Mutating a minibinder against 5-formyltetrahydrofolate cyclo-ligase

The target is 5-formyltetrahydrofolate cyclo-ligase, an enzyme of folate metabolism, from Alphaproteobacteria.

Target sequence: MKSAARQLARERRDGTDSGLGLRAAERLRAEIGAPNGHPIAAYLPIGSEIDPLPALRGWPVCLPVVEGRGQPLRFRLWEEGAPLAPGPFGTRHPERGVWVQPRYLVVPLLAFDRRCMRLGYGGGFYDRTLAMLRALHPVRAIGFAFAVQEVPVVPVEDTDAPLDAVVTEHETFRRR

The binder has 63 residues and starts as: MSKKRSAREREVIREIEDWLREKGFPEEAEEFLALVDRSPPGMSAEALLVLALKLVDRAERRR

Modelled complex:
């Protein structure tokens, strides 16, 4: 059942016009506001994922590094164009760079609901990561998605770490 | 154990129905409710979501 929900969500995202990402990028930049030199955790889009990097130009960016199953993600500073190494699950990550603990994260997802719960890829990496980072300092975790990825309810068992907001090309949803 | 739907399950069903109507799928909302009415209690939120998404997907393909 869980894989069926993920499969349907992926198919809906795969059908989206990727040109919508630039409109969403303006909203994402506005929702982040003024990071004041704090690095922003982004991601390198895989498949049909919406690309967050155009929204973050001119700000310090860090990228996730998968260190193993059951582990939170770690983040390395990265400048666009700097060398990347292959990682698990088809990911790529910076070969070098300072390790950071981001206070702003742009979070990929398959689906989200109006409560800013997200349906992830099943590995639980962002759930563990947000739990860890939120224990260290305040965090702004912003989901970035196409509007078509909205669902009426995300199944609870996969969504222990809520997002603070979700940004699409149509609107911004904010968790109370 | 009672065979009645829990408050949690009924809340999820209502949220899905309301969402379908809000998004412009009123016929799919009616069909969703009919399918749920014919199903035994104890459907998970994921099963209910999958049912609704299949109906939406079908409706969008007809366009």
């Amino acid at each position: 059942m869980k894989s069926a929900a993920r499969q349907l969500a992926r198919e809906r995202r795969d059908g989206t016009d990727s040109g919508l990402g630039l409109r969403a990028a303006e909203r994402l930049r506005a929702e982040i506001g003024a990071p004041n030199g704090h690095p922003i955790a982004a991601y390198l889009p895989i498949g049909s994922e919406i690309d967050p990097l155009p929204a973050l130009r001119g700000w310090p960016v860090c990228l996730p590094v998968v260190e193993g199953r059951g582990q939170p993600l770690r983040f390395r500073l990265w400048e666009e164009g700097a060398p990347l190494a292959p990682g698990p699950f088809g990911t790529r990550h910076p070969e070098r760079g300072v390790w950071v603990q981001p206070r702003y994260l742009v979070v990929p997802l398959l689906a989200f609901d109006r409560r800013c719960m997200r349906l992830g890829y099943g590995g639980g990496f962002y759930d563990r990561t947000l739990a860890m980072l939120r224990a260290l300092h305040p965090v702004r975790a912003i989901g970035f998605a196409f509007a078509v990825q909205e669902v009426p309810v995300v199944p609870v068992e996969d969504t222990d770490a809520p997002l603070d907001a979700v940004v699409t090309e149509h609107e911004t949803f904010r968790r109370r | 154990m009672s065979k009645k739907r829990s408050a949690r399950e009924r809340e999820v069903i209502r949220e899905i129905e309301d969402w379908l109507r809000e998004k412009g799928f009123p016929e799919e909302a009616e069909e969703f409710l009919a399918l749920v009415d014919r199903s035994p209690p104890g459907m998970s939120a994921e099963a209910l979501l999958v049912l609704a998404l299949k109906l939406v997907d079908r409706a969008e393909r007809r366009r």

The site joins a helical stretch of the target (A4, A5, L8, A9, E11, R12) to loop residues S3, R114, E150 to V153, and P155. The binder's first helix lies against the loops, while its third spans both parts. All structures and effects here come from computational prediction, and real binding may differ.

1. What does L53->F do in the binder's third helix? Result: It is predicted to be strongly deleterious. The leucine rests against target L8 and V151, whereas the phenylalanine variant cannot be placed reliably on the target. A rigid aromatic ring may be too bulky for this space.

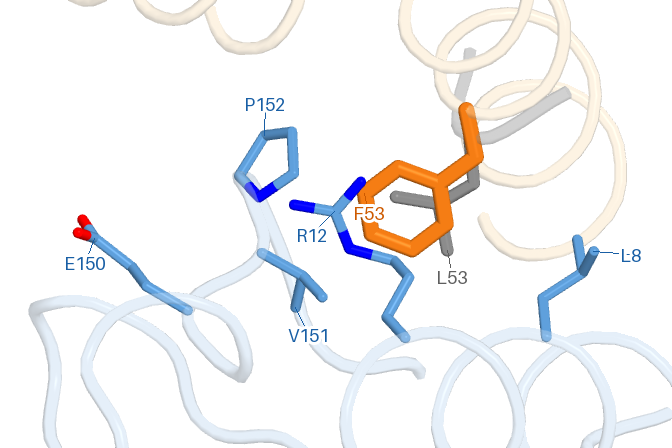
L53->F near target L8, R12 and E150 to P152, with the old side chain gray, the new one orange and target residues blue. The close-ups each come from a single predicted structure, whose polar contacts are dashed; the text goes by what most predictions agree on, which may be fewer bonds.

2. How does L53->Q fare? Result: Predicted affinity is far lower. No dependable complex emerges. Glutamine is close to leucine in size, but its polar amide is probably a poor partner for the hydrocarbon side chains of target L8 and V151.

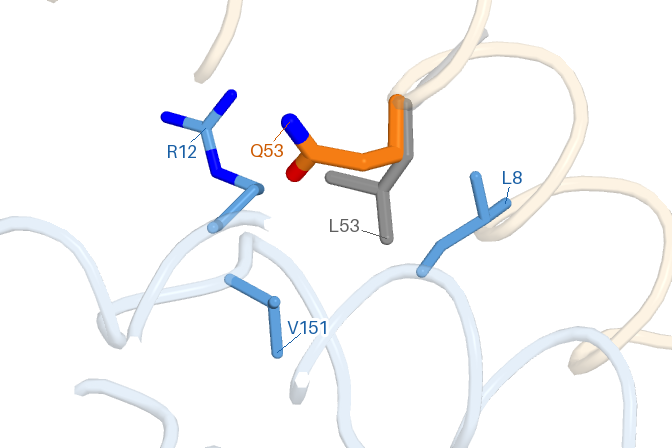
L53->Q laid onto the earlier pose, with target L8, R12 and V151.

3. What follows from K23->E in the first helix? Result: Computed binding goes down sharply. The lysine forms a salt bridge with target E150 while sitting near the positive R114, and the variant has no trustworthy pose. Reversing the charge might suit R114, but turning the attraction to E150 into repulsion apparently matters more.

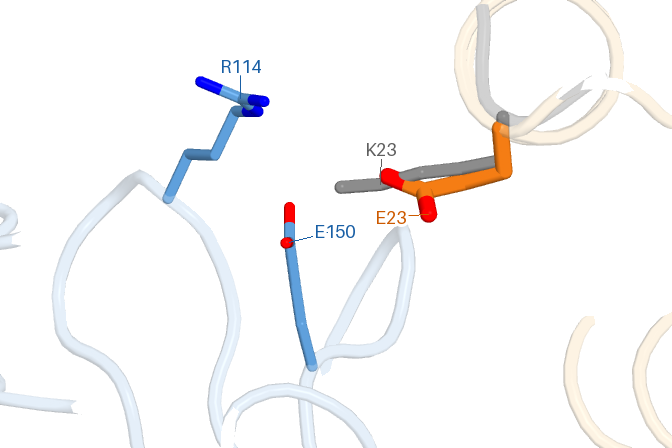
L53's neighbouring helix carries K23->E, shown on the earlier pose with target R114 and E150.

4. What is the effect of E46->F in the third helix? Result: The mutation is predicted to be very damaging. The glutamate touches target M1, K2, A5 and P155 and hydrogen-bonds to the backbone of K2. Phenylalanine cannot accept such a bond, which may be why the binder's placement becomes uncertain.

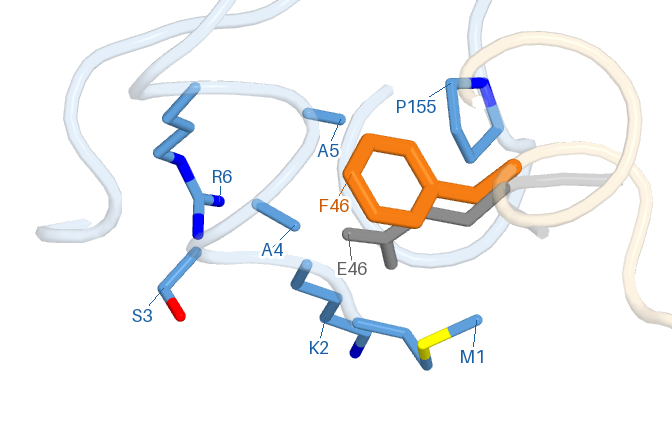
E46->F laid onto the earlier pose, with target M1 to R6 and P155.

5. And K54->Q, further along that helix? Result: Predicted affinity is much lower. The lysine lies against target L8, presumably using its long hydrocarbon stem. Glutamine is shorter and uncharged, but this one contact does not fully explain why the predicted complex becomes unreliable.

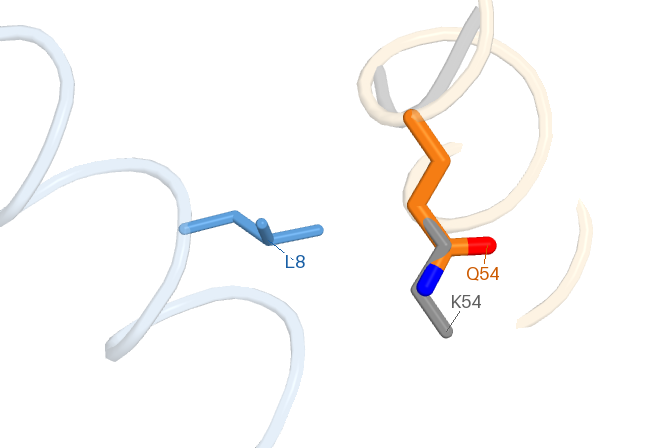
K54->Q beside target L8.

6. What does E46->N bring? Result: Computed binding falls steeply, and the pose is again in doubt. Asparagine can form hydrogen bonds, but it may lack the reach or the charge that suits glutamate to the backbone of target K2.

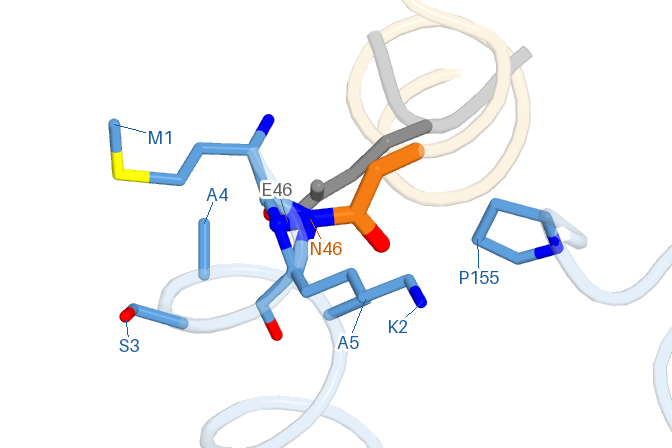
E46->N with target M1 to A5 and P155.

7. How does the first helix take W19->F? Result: The change is predicted to be highly deleterious. Tryptophan covers target V151 and P152 and hydrogen-bonds to E150. Phenylalanine has a smaller ring and no NH donor, and either loss could explain the lack of a credible binding mode.

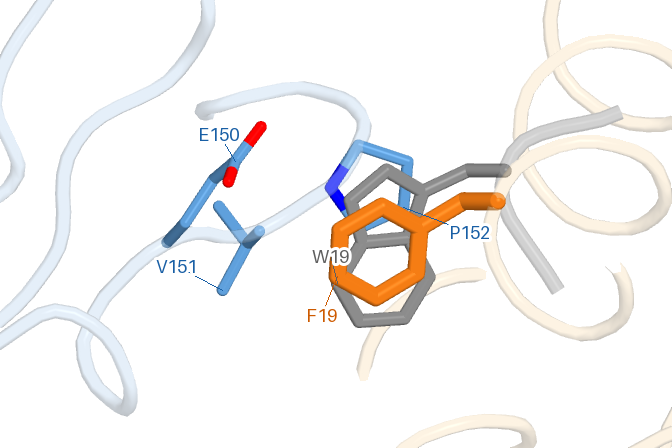
W19->F with target E150, V151 and P152.

8. What happens with E46->P? Result: Predicted affinity drops a long way, with no well-defined complex. Proline has no carboxylate to offer the backbone of target K2, and its ring may also disturb the binder's helix.

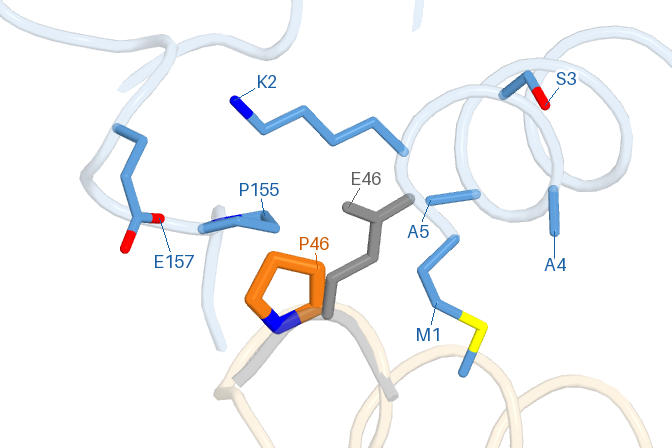
E46->P laid onto the earlier pose, with target M1 to A5, P155 and E157.

9. What about E22->L in the first helix? Result: It is predicted to be neutral, so the starting design stays. The glutamate's salt bridge with target R114 gives way to a faint brush from leucine. The charge pair seems to add little, perhaps because water competes for both partners.

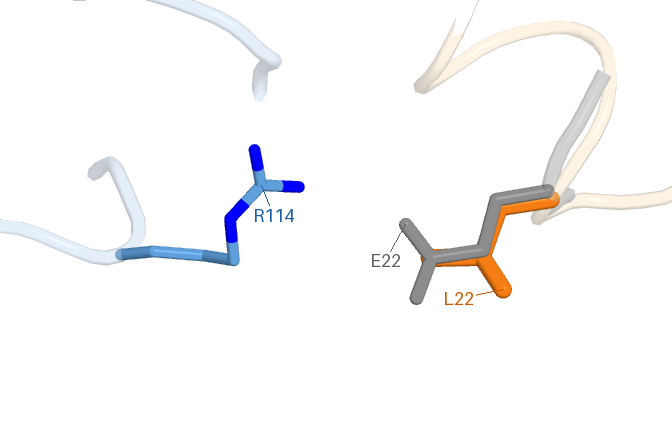
E22->L beside target R114.

10. How does K54->L perform? Result: Computed binding goes down greatly. Leucine might seem a natural partner for target L8, yet the variant finds no convincing placement. Lysine's length or charge may matter, though the contacts do not say which.

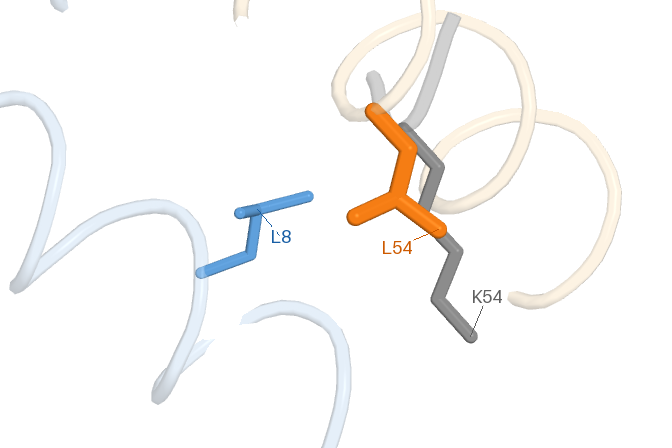
K54->L beside target L8.

11. What comes of E46->R? Result: It is predicted to be severely damaging, leaving the pose unresolved. Arginine puts a long, positive donor where glutamate hydrogen-bonds to the backbone of target K2. Since phenylalanine, asparagine and proline also fare badly, the position seems to call for glutamate's particular reach and charge.

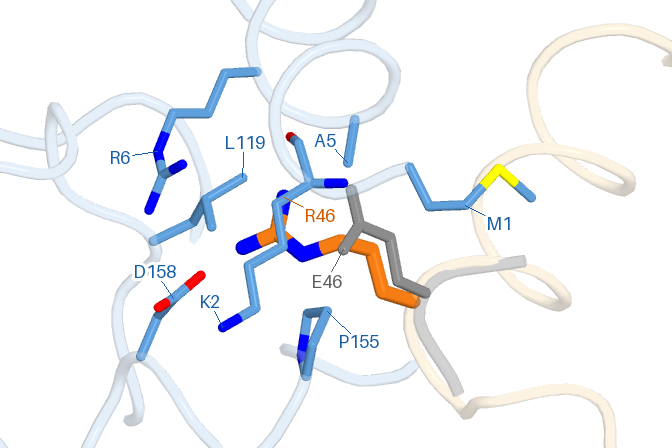
E46->R laid onto the earlier pose, with target M1, K2, A5, R6, L119, P155 and D158.

12. What does E22->A change? Result: It is predicted to be tolerated, with no real gain, and is not kept. Alanine makes no lasting contact with the target. Together with the leucine variant, this suggests that the salt bridge to target R114 is dispensable.

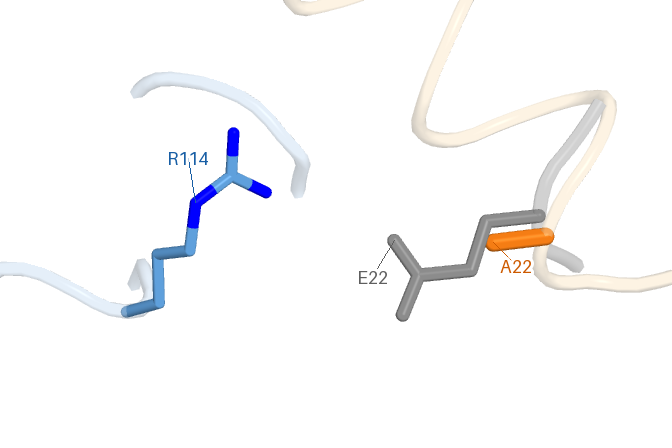
E22->A beside target R114.

13. How does A47->V fare in the third helix? Result: Predicted affinity is far lower, and the binder's position is uncertain. The alanine has no persistent contact with the target, so contacts do not explain this. Valine branches close to the backbone and may strain the helix or crowd its neighbours.

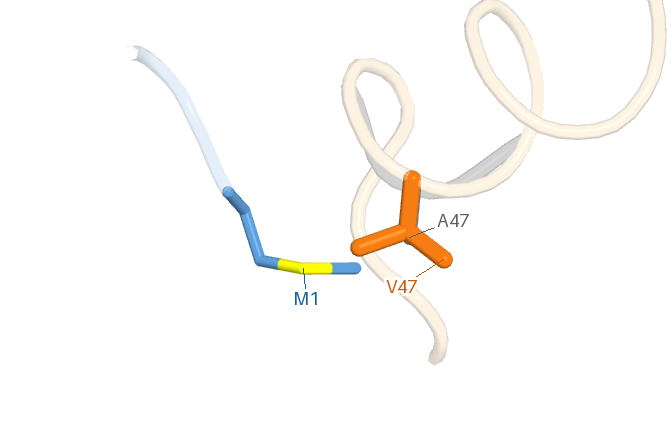
A47->V laid onto the earlier pose, with target M1.

14. What is the effect of D57->N, late in the third helix? Result: It is predicted to be beneficial, and this becomes the best design so far. The aspartate sits close to another negative charge, target E11. Asparagine instead hydrogen-bonds to the backbone of target L8 and to R12, and also rests against R12. The amide probably relieves repulsion while adding a donor group in nearly the same shape.

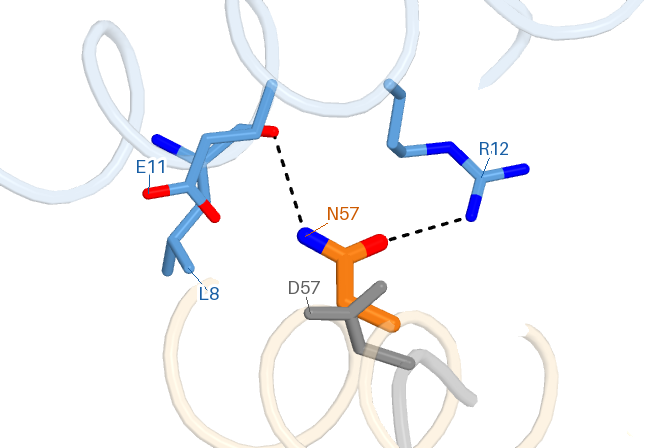
D57->N with target L8, E11 and R12.

15. With N57 in place, what does L49->V do? Result: Computed binding goes down, and the mutation is dropped. Leucine contacts target V151, P152 and P155, whereas valine meets only V153. Binder E15 gains contact with V153 and W19 with E150, but I16 loses V153 and N57 loses its bond to the L8 backbone. The shorter side chain seems to let the whole interface shift.

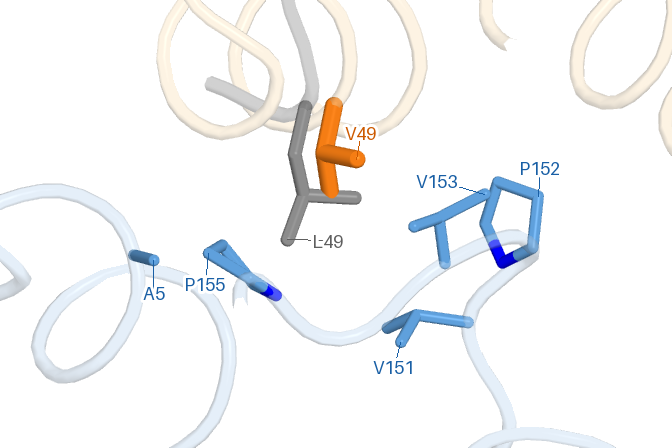
L49->V with target A5, V151, P152, V153 and P155.

16. What follows from E15->T in the first helix? Result: Predicted affinity is higher, so T15 joins N57 in the best design so far. A salt bridge with target R115 is exchanged for packing against P152. Threonine's compact, partly nonpolar side chain plausibly gains more from the proline ring than glutamate does from the charge pair.

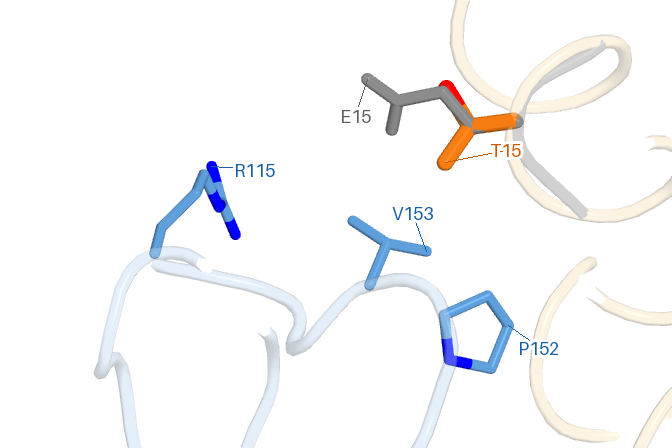
E15->T with target R115, P152 and V153.

17. How does K54->L behave alongside T15 and N57? Result: It is predicted to be deleterious, though less so than in trial 10, and lysine stays. This time leucine is seen against target L8, just as lysine is. The contacts do not explain the loss, but touching L8 is evidently not all that counts here.

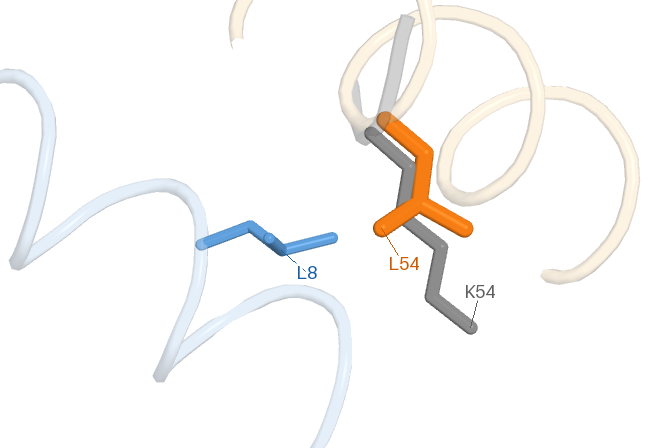
K54->L beside target L8, in the design carrying T15 and N57.

18. What does L53->E do? Result: Computed binding goes down drastically, and no reliable pose remains. A carboxylate between target L8 and V151 would probably give up water without finding a partner. With the phenylalanine and glutamine variants, this points to a need for a medium-sized aliphatic residue.

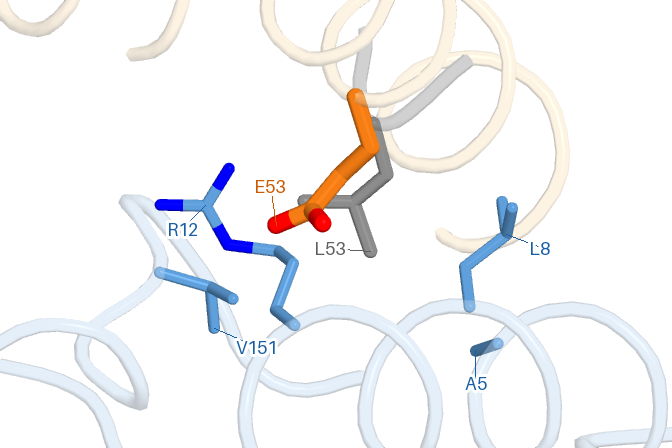
L53->E with target A5, L8, R12 and V151.

19. And A52->M, in the middle of the third helix? Result: It is predicted to be advantageous and is carried forward. Alanine has no steady contact with the target, while methionine reaches P152. Binder L49 loses its contact with P152 and L53 its contact with V151, but the long, flexible side chain seems to cover the proline well enough to compensate.

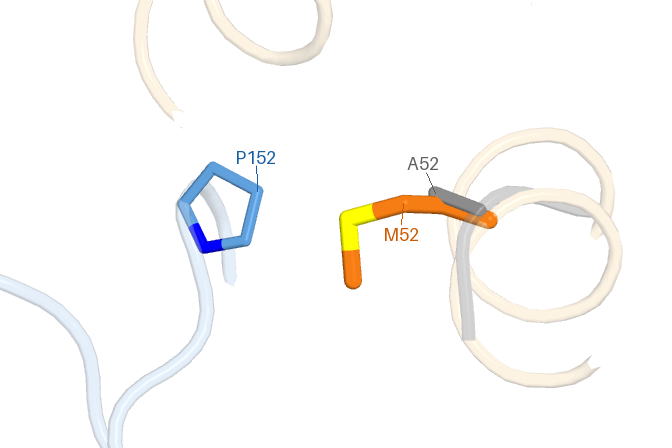
A52->M beside target P152.

The best design overall carries E15->T + A52->M + D57->N. Its predicted affinity is far higher than that of the start, and its interface is modelled with confidence. In this complex N57 also hydrogen-bonds to target E11, while E46 keeps only its contact with P155, so the bond to K2 may not be the whole reason glutamate is preferred there.

Final sequence: MSKKRSAREREVIRTIEDWLREKGFPEEAEEFLALVDRSPPGMSAEALLVLMLKLVNRAERRR

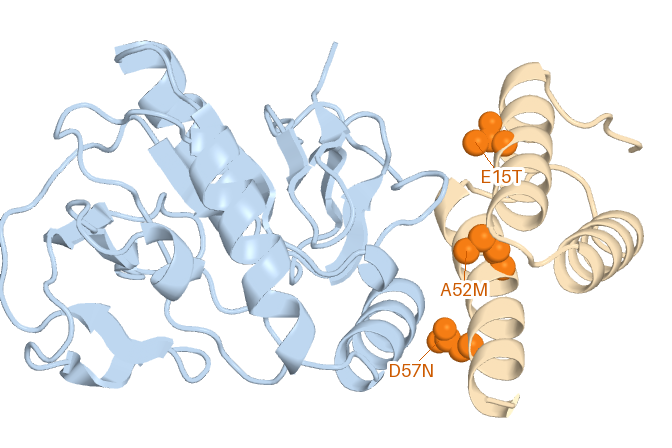
The whole final complex, with the target pale blue, the binder pale orange and side chains that differ from the start as orange spheres.

For this target, the predictions favor nonpolar cover over the loop from V151 to P155. Binder T15, I16, W19 and M52 surround P152, and L49 needs leucine's reach to meet V151 and P155. On the target's helix, binder V50, L53 and K54 gather around L8, with leucine preferred at 53 and lysine at 54. Among polar contacts, the predictions favor W19 and K23 facing target E150, and a neutral amide at 57 beside E11 and R12. Binder A45, V50, I16 and the E60 salt bridge to target R12 are part of the modelled interface but are untested.

The predictions argue against aromatic or polar residues at binder position 53, negative charge at 23 or 57, phenylalanine at 19, valine at 47 or 49, and replacing E46 or K54. Salt bridges from positions 22 and 15 to target R114 and R115 appear expendable.